The target is a bacterial YkgJ family cysteine cluster protein: MANWQCVKQCGACCNLDPAERPDLEEYLLPEELELYLSMVGKDGWCINFDHDTRECQIYPNRPRFCRVEVEAFQDMYGIEPEELNDFAIDCCRQQIEGVYGDRSLEMLRFDKAVGI

The starting binder is a nanobody, numbered sequentially along its chain: QVQLVESGGGLVQPGGSLRLSCAASGRDFIIYIMNWVRQPPGKGLEWVSGIMIAGGHRTYADSVEGRFTIIRDNDKKMVYLQMTSLKTEDTAVYYCAKGFRKRGKLDLEYEGQGTQVTVSS

The two are predicted to dock like this:
Amino acid sequence: MANWQCVKQCGACCNLDPAERPDLEEYLLPEELELYLSMVGKDGWCINFDHDTRECQIYPNRPRFCRVEVEAFQDMYGIEPEELNDFAIDCCRQQIEGVYGDRSLEMLRFDKAVGI
Amino acid sequence: QVQLVESGGGLVQPGGSLRLSCAASGRDFIIYIMNWVRQPPGKGLEWVSGIMIAGGHRTYADSVEGRFTIIRDNDKKMVYLQMTSLKTEDTAVYYCAKGFRKRGKLDLEYEGQGTQVTVSS
Repeated sequence: MANWQCVKQCGACCNLDPAERPDLEEYLLPEELELYLSMVGKDGWCINFDHDTRECQIYPNRPRFCRVEVEAFQDMYGIEPEELNDFAIDCCRQQIEGVYGDRSLEMLRFDKAVGI
Repeated sequence: QVQLVESGGGLVQPGGSLRLSCAASGRDFIIYIMNWVRQPPGKGLEWVSGIMIAGGHRTYADSVEGRFTIIRDNDKKMVYLQMTSLKTEDTAVYYCAKGFRKRGKLDLEYEGQGTQVTVSS
């Protein structure tokens, strides 16, 4: 039985490139969209992501759109609380695939960590 | 941008079955509400079926309820429409369409050429 967790030093969710996410306004509030865009660095990665450590430098204080939390996901995506675990796993796997590839080390580490 | 490509249409007799497929590409597939719509000959688009983001909630037009089943496979980025007990009035071009949670139910986006289903003796 798979259980979602944030895998340390993954980094996939910190690839914010708006060109790869054309419909942000459909699930972010206007002020959240402004914050999101302000976090996008020149290379499409979040300005708070440290490429050397592969960690978010504001992890405890991330905006809600960077967190896997039931209230935020219910508001943004309309999922029910009992759907959160499987949906979060799917979201992370989709993002890892897009950033690193479906046969990447990052995918293998994620799948192992969550029990797939 | 997500691209949607429909397939699986064909000519069948009344009472027959078909399974339509919709192949999607793009990073954000799993956050879309997926739908099938159809355009009968000489008529406008009509909504057929929808499936919510997590795949748990499925909705159907009254005219197809009990005969059609919508299915999504998020890992393969596929949406299917399993059609059974087909009738001549099901003849149409079928399109796969993405919807958004915060838009109206019928405010849908579709890009494919569709797939022709013809139900005829």

Every structure and outcome here is a computed prediction, unconfirmed by experiment.

In which direction does R27A/A54D/K102R push predicted binding? Steeply downward, with no reliable placement of the binder. Alanine at 27 cannot keep arginine's salt bridge with target E20, and aspartate at 54 puts a negative charge where alanine rested against target E83. Either could hurt, but the three mutations cannot be separated here. The starting sequence remains the working design.

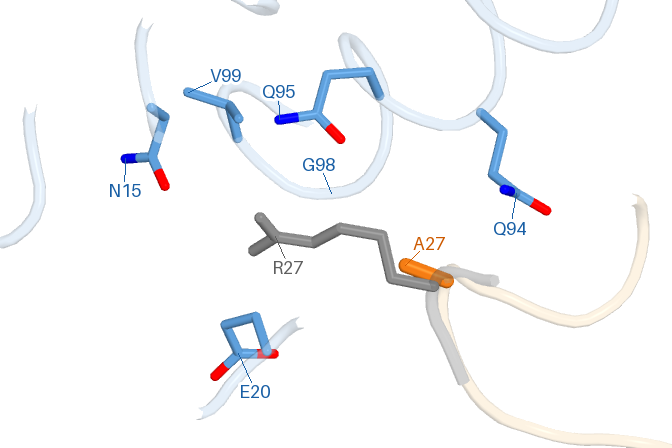
R27A is overlaid on the earlier pose near target E20, Q94 and G98, with the old side chain gray, the new one orange and the target's residues blue. Here and below, any dashes link polar atoms that lie close in one sampled model; the description keeps to bonds found in a majority of the models.

What consequence does G55Q/K102R/D107R have for binding? It is predicted to become stronger. Three positions that offered little now engage the target: Q55 hydrogen-bonds to its E83, R107 pairs with its E26, and R102 lies along its Y27, L28 and L29 while forming salt bridges with its E32 and D75. Positive charges and hydrogen-bond donors plausibly suit this acidic surface. All three mutations enter the working design.

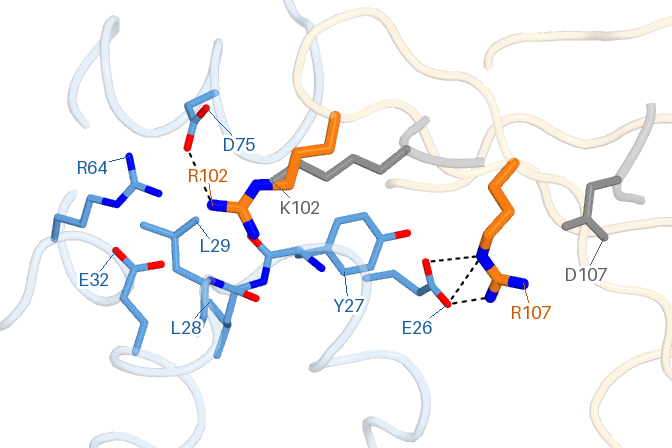
K102R and D107R appear with target E26, Y27, E32 and D75.

What's the verdict on A54Y/L108I/E109K? Favourable: modelled binding improves, and all three are carried forward. Binder E109 sat near the like charges of target D23 and E26, whereas lysine forms a salt bridge with that aspartate. Y54 reaches target E83 as well as F87, and neither residue at 108 makes a lasting contact. Turning repulsion into attraction is a likely explanation, though this variant does not isolate it.

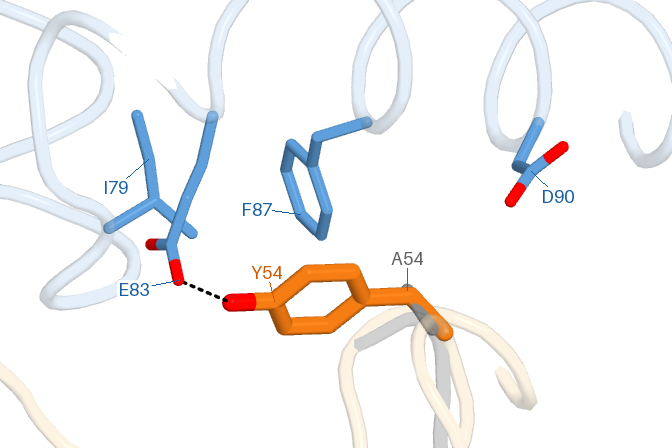
A54Y is shown beside target E83 and F87.

Does I31L/Y54K/Q55S give the target a stronger partner than the working design? No, a weaker one by prediction, so it is set aside. L31 keeps the same aromatic neighbours, target Y27, Y77 and F87. K54 gains a salt bridge with target D90, but positions 54 and 55 both leave target E83, and binder Y32 stops resting against target D23. A new salt bridge evidently guarantees nothing.

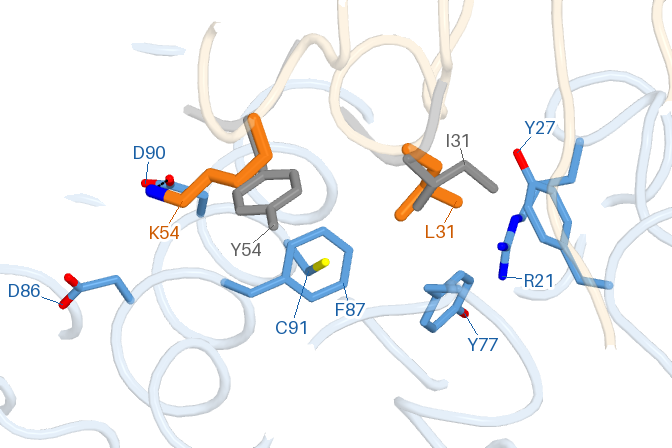
I31L and Y54K appear among target Y27, Y77, F87 and D90.

Which way does F29T move computed binding? Far downward, so phenylalanine stays. Both residues hydrogen-bond to target Q94 through their backbone, so that contact does not explain the drop. The binder does shift on the target, which suggests that the ring supports the shape of its own loop.

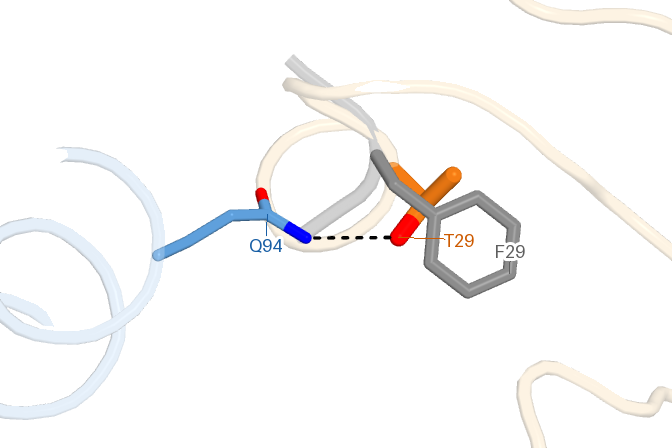
F29T is shown with target Q94.

What does F100V do to binding? It becomes much weaker in the prediction, and the mutation is dropped. Binder F100 lies against target D23, E26 and Y27, while the smaller valine reaches only the tyrosine. The binder shifts, losing its D28 salt bridge with target R21 and its Y32 packing against target D23. The broad ring probably helps seat the surrounding interface.

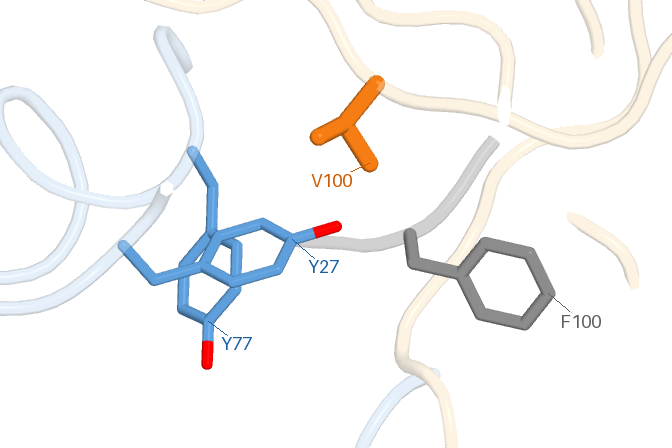
F100V appears with target Y27 and Y77, the old binder overlaid on the new pose.

How should we judge F29H/I31Y/Q55N? Unfavourably, with weaker predicted binding and no change to the working design. Y31 adds a hydrogen bond to target Y27, H29 bonds to the backbone of target E20 instead of to Q94, and position 55 still only grazes target E83. Meanwhile binder R27 loses contacts with target E20 and Q94, and binder D28 loses its salt bridge. The new bonds may come at the cost of disturbing the loop.

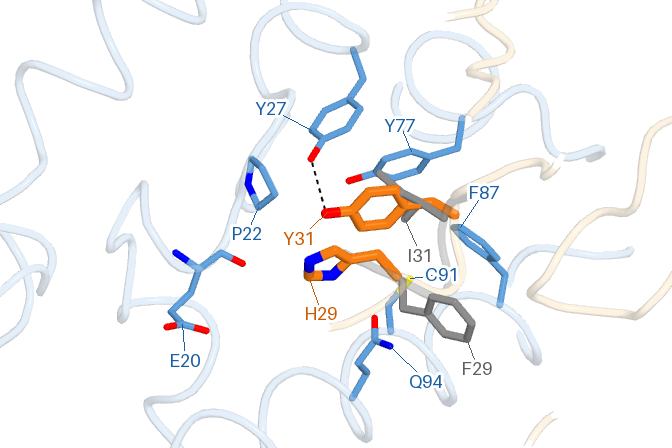
I31Y and F29H are drawn with target E20, Y27, Y77, F87 and Q94.

Does Y54A make the binder a stronger partner? Yes, a stronger one as modelled, and alanine returns to the working design. It gives up target E83 but still touches F87, and binder R27 gains contact with target Q95. A small side chain may let the binder settle better. This also implies that the earlier gain from A54Y/L108I/E109K comes from the changes at 108 and 109.

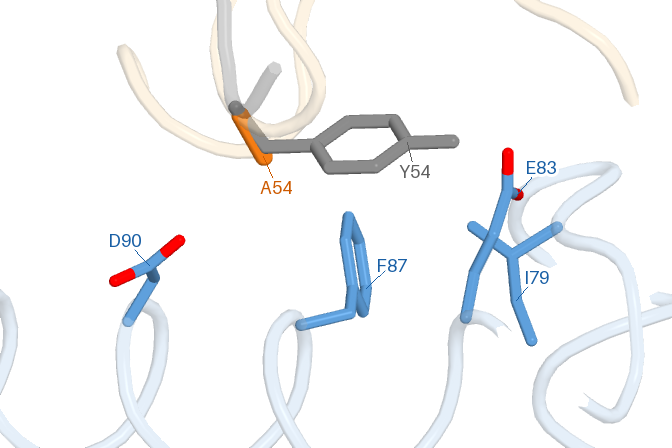
Y54A is shown near target E83 and F87.

Where does I30Y/F100V/R107H send expected binding? Sharply down, leaving no dependable bound arrangement and nothing to keep. Binder I30 fitted against target D90, C91 and Q94, where tyrosine may be too bulky, and mostly neutral histidine is a poor substitute in the salt bridge from 107 to target E26. F100V is already damaging alone, so the cost of the other two is unknown.

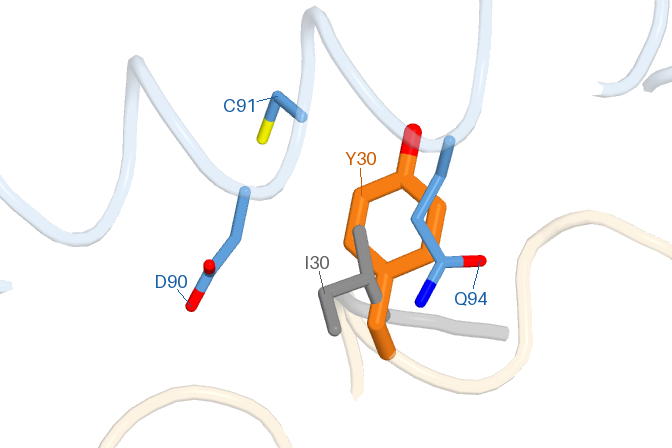
I30Y appears beside target D90, C91 and Q94.

What follows for binding from D28T? It is computed to weaken, so aspartate stays. Threonine still touches target R21 but has no charge for the salt bridge. Next door, binder R27 gains a salt bridge with target E20 while losing hydrogen bonds to the backbones of target N15 and E20. Even on this acidic target, a negative charge seems useful where it faces an arginine.

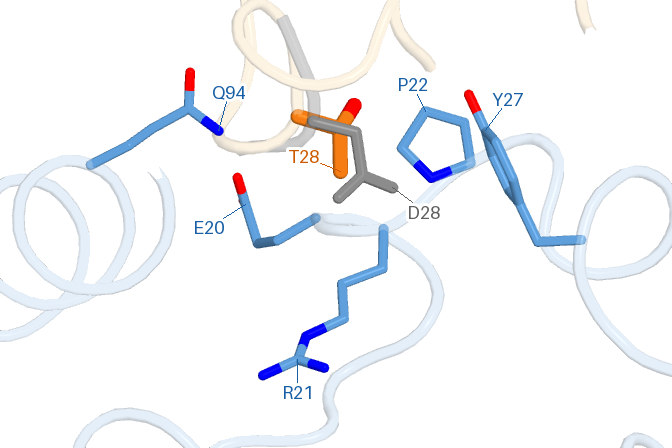
D28T is drawn with target E20 and R21.

What's the verdict on Y32P/Q55M/R102F? Strongly unfavourable: predicted binding falls, no convincing complex emerges, and the variant is discarded. Each replaced residue made a hydrogen bond, Y32 to target D23, Q55 to target E83 and R102 to the backbone of target L28. The nonpolar side chains cannot donate such bonds, and proline may also distort the loop, though the blame cannot be divided.

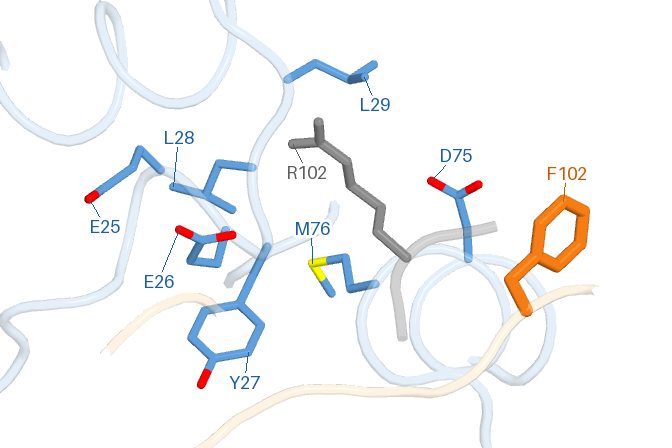
R102F is overlaid on the earlier pose beside target Y27, L28 and D75.

Would F29Y offer the target a stronger partner? No, a roughly equivalent one by prediction, so the working design keeps phenylalanine. Both rings only brush target Q94, and binder R27 loses its backbone hydrogen bond with target E20 at no evident cost. Set beside F29T, this supports the idea that position 29 needs a large aromatic ring for structural reasons.

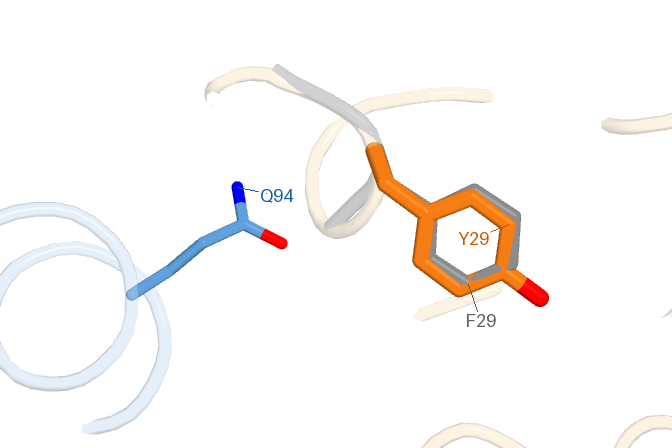
F29Y is shown with target Q94.

In which direction does R27T push modelled binding? A long way down, so arginine is retained. It hydrogen-bonds to target N15 and stretches across E20, Q95, G98 and V99. Threonine still hydrogen-bonds to target E20 and Q94 but loses the rest, probably for lack of reach. Binder D28 also gives up its salt bridge with target R21 and ends up near the like charge of target D23.

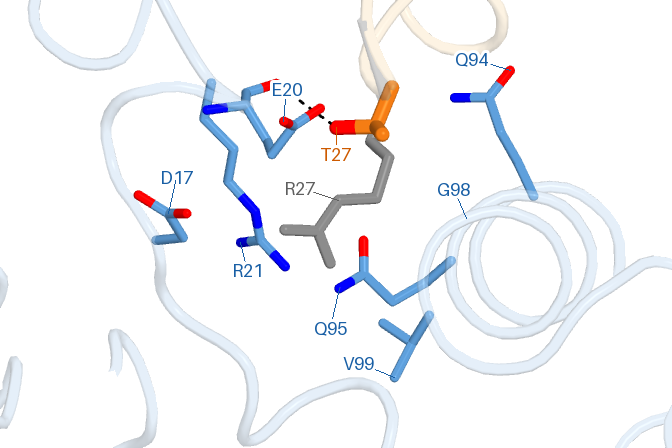
R27T appears among target E20, Q94, Q95, G98 and V99.

What consequence does R27H/R101K/K109P have? Binding is expected to become far weaker, and none of these is adopted. H27 holds on to target E20, Q94 and G98 but misses N15, Q95 and V99. K101 loses the backbone hydrogen bond with target G78, and P109 forfeits the salt bridges with target D23 and E25. These separate losses plausibly add up.

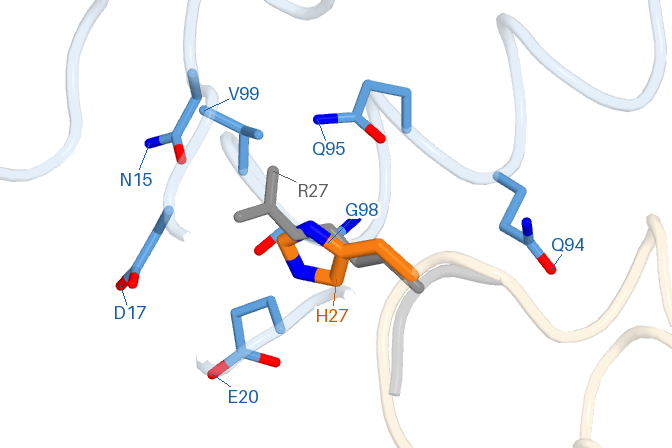
R27H is drawn with target N15, E20, Q94 and G98.

And the verdict on D28T/H57K/K109L? Very unfavourable, with much weaker predicted binding and no trustworthy placement, so the working design stands. T28 cannot form a salt bridge with target R21, nor L109 with target D23 and E25, and H57K replaces a hydrogen-bond partner of target E83. Since D28T alone costs less, the other mutations probably add harm.

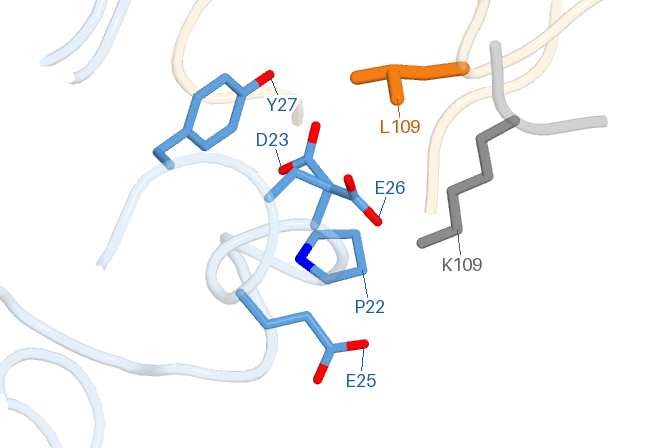
K109L is shown near target D23, E25 and E26.

Does R27K/D28Y/A54Y give the target a stronger partner? No, a far weaker one as computed, and it is not kept. K27 pairs with target E20 but lacks arginine's hydrogen bonds, while Y28 trades the salt bridge with target R21 for bonds to Q94 and Q95. Y54 adds bonds to target D86 and D90, yet binder I30, Q55 and R101 each lose theirs. The new contacts apparently cannot repay those lost.

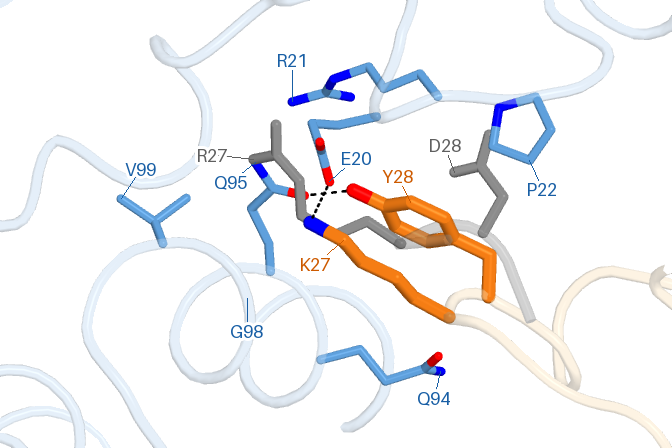
R27K and D28Y appear with target E20, R21, Q94 and Q95.

The best design overall carries G55Q/K102R/D107R/L108I/E109K, has a confidently modelled interface, and is predicted to bind far better than the start: QVQLVESGGGLVQPGGSLRLSCAASGRDFIIYIMNWVRQPPGKGLEWVSGIMIAQGHRTYADSVEGRFTIIRDNDKKMVYLQMTSLKTEDTAVYYCAKGFRRRGKLRIKYEGQGTQVTVSS

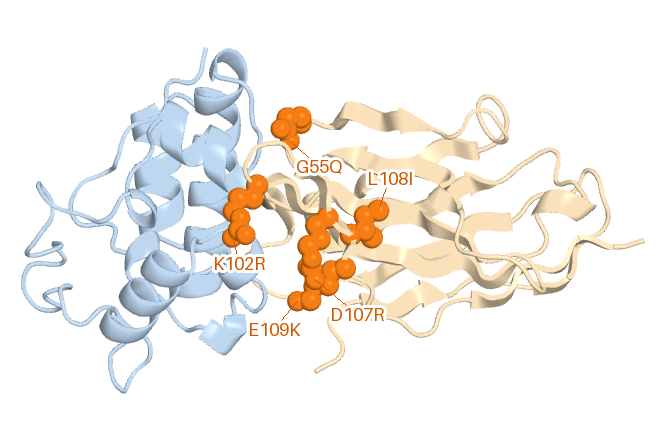
The whole final complex shows the target in pale blue and the binder in pale orange, with side chains that differ from the start as orange spheres.

So what does this target want from a binder? The predictions favour a long arginine at 27, reaching target N15, E20 and the helix around Q95, and an aspartate at 28 facing target R21. They favour phenylalanine or tyrosine at 29, apparently to support the loop, and phenylalanine at 100 against target D23, E26 and Y27. At 54, beside target F87, alanine is preferred to tyrosine. Single mutations support each of these choices.

On the less direct evidence of combined mutations, the predictions also favour positive side chains at 102, 107 and 109, along the largely acidic target stretch from D23 to L28. Isoleucines at 30 and 31 supply packing, and hydrogen-bond donors at 32 and 55 meet target D23 and E83. The changes to avoid are shortening 27, replacing the rings at 29 or 100 with small side chains, and giving up matched charges for extra contacts elsewhere.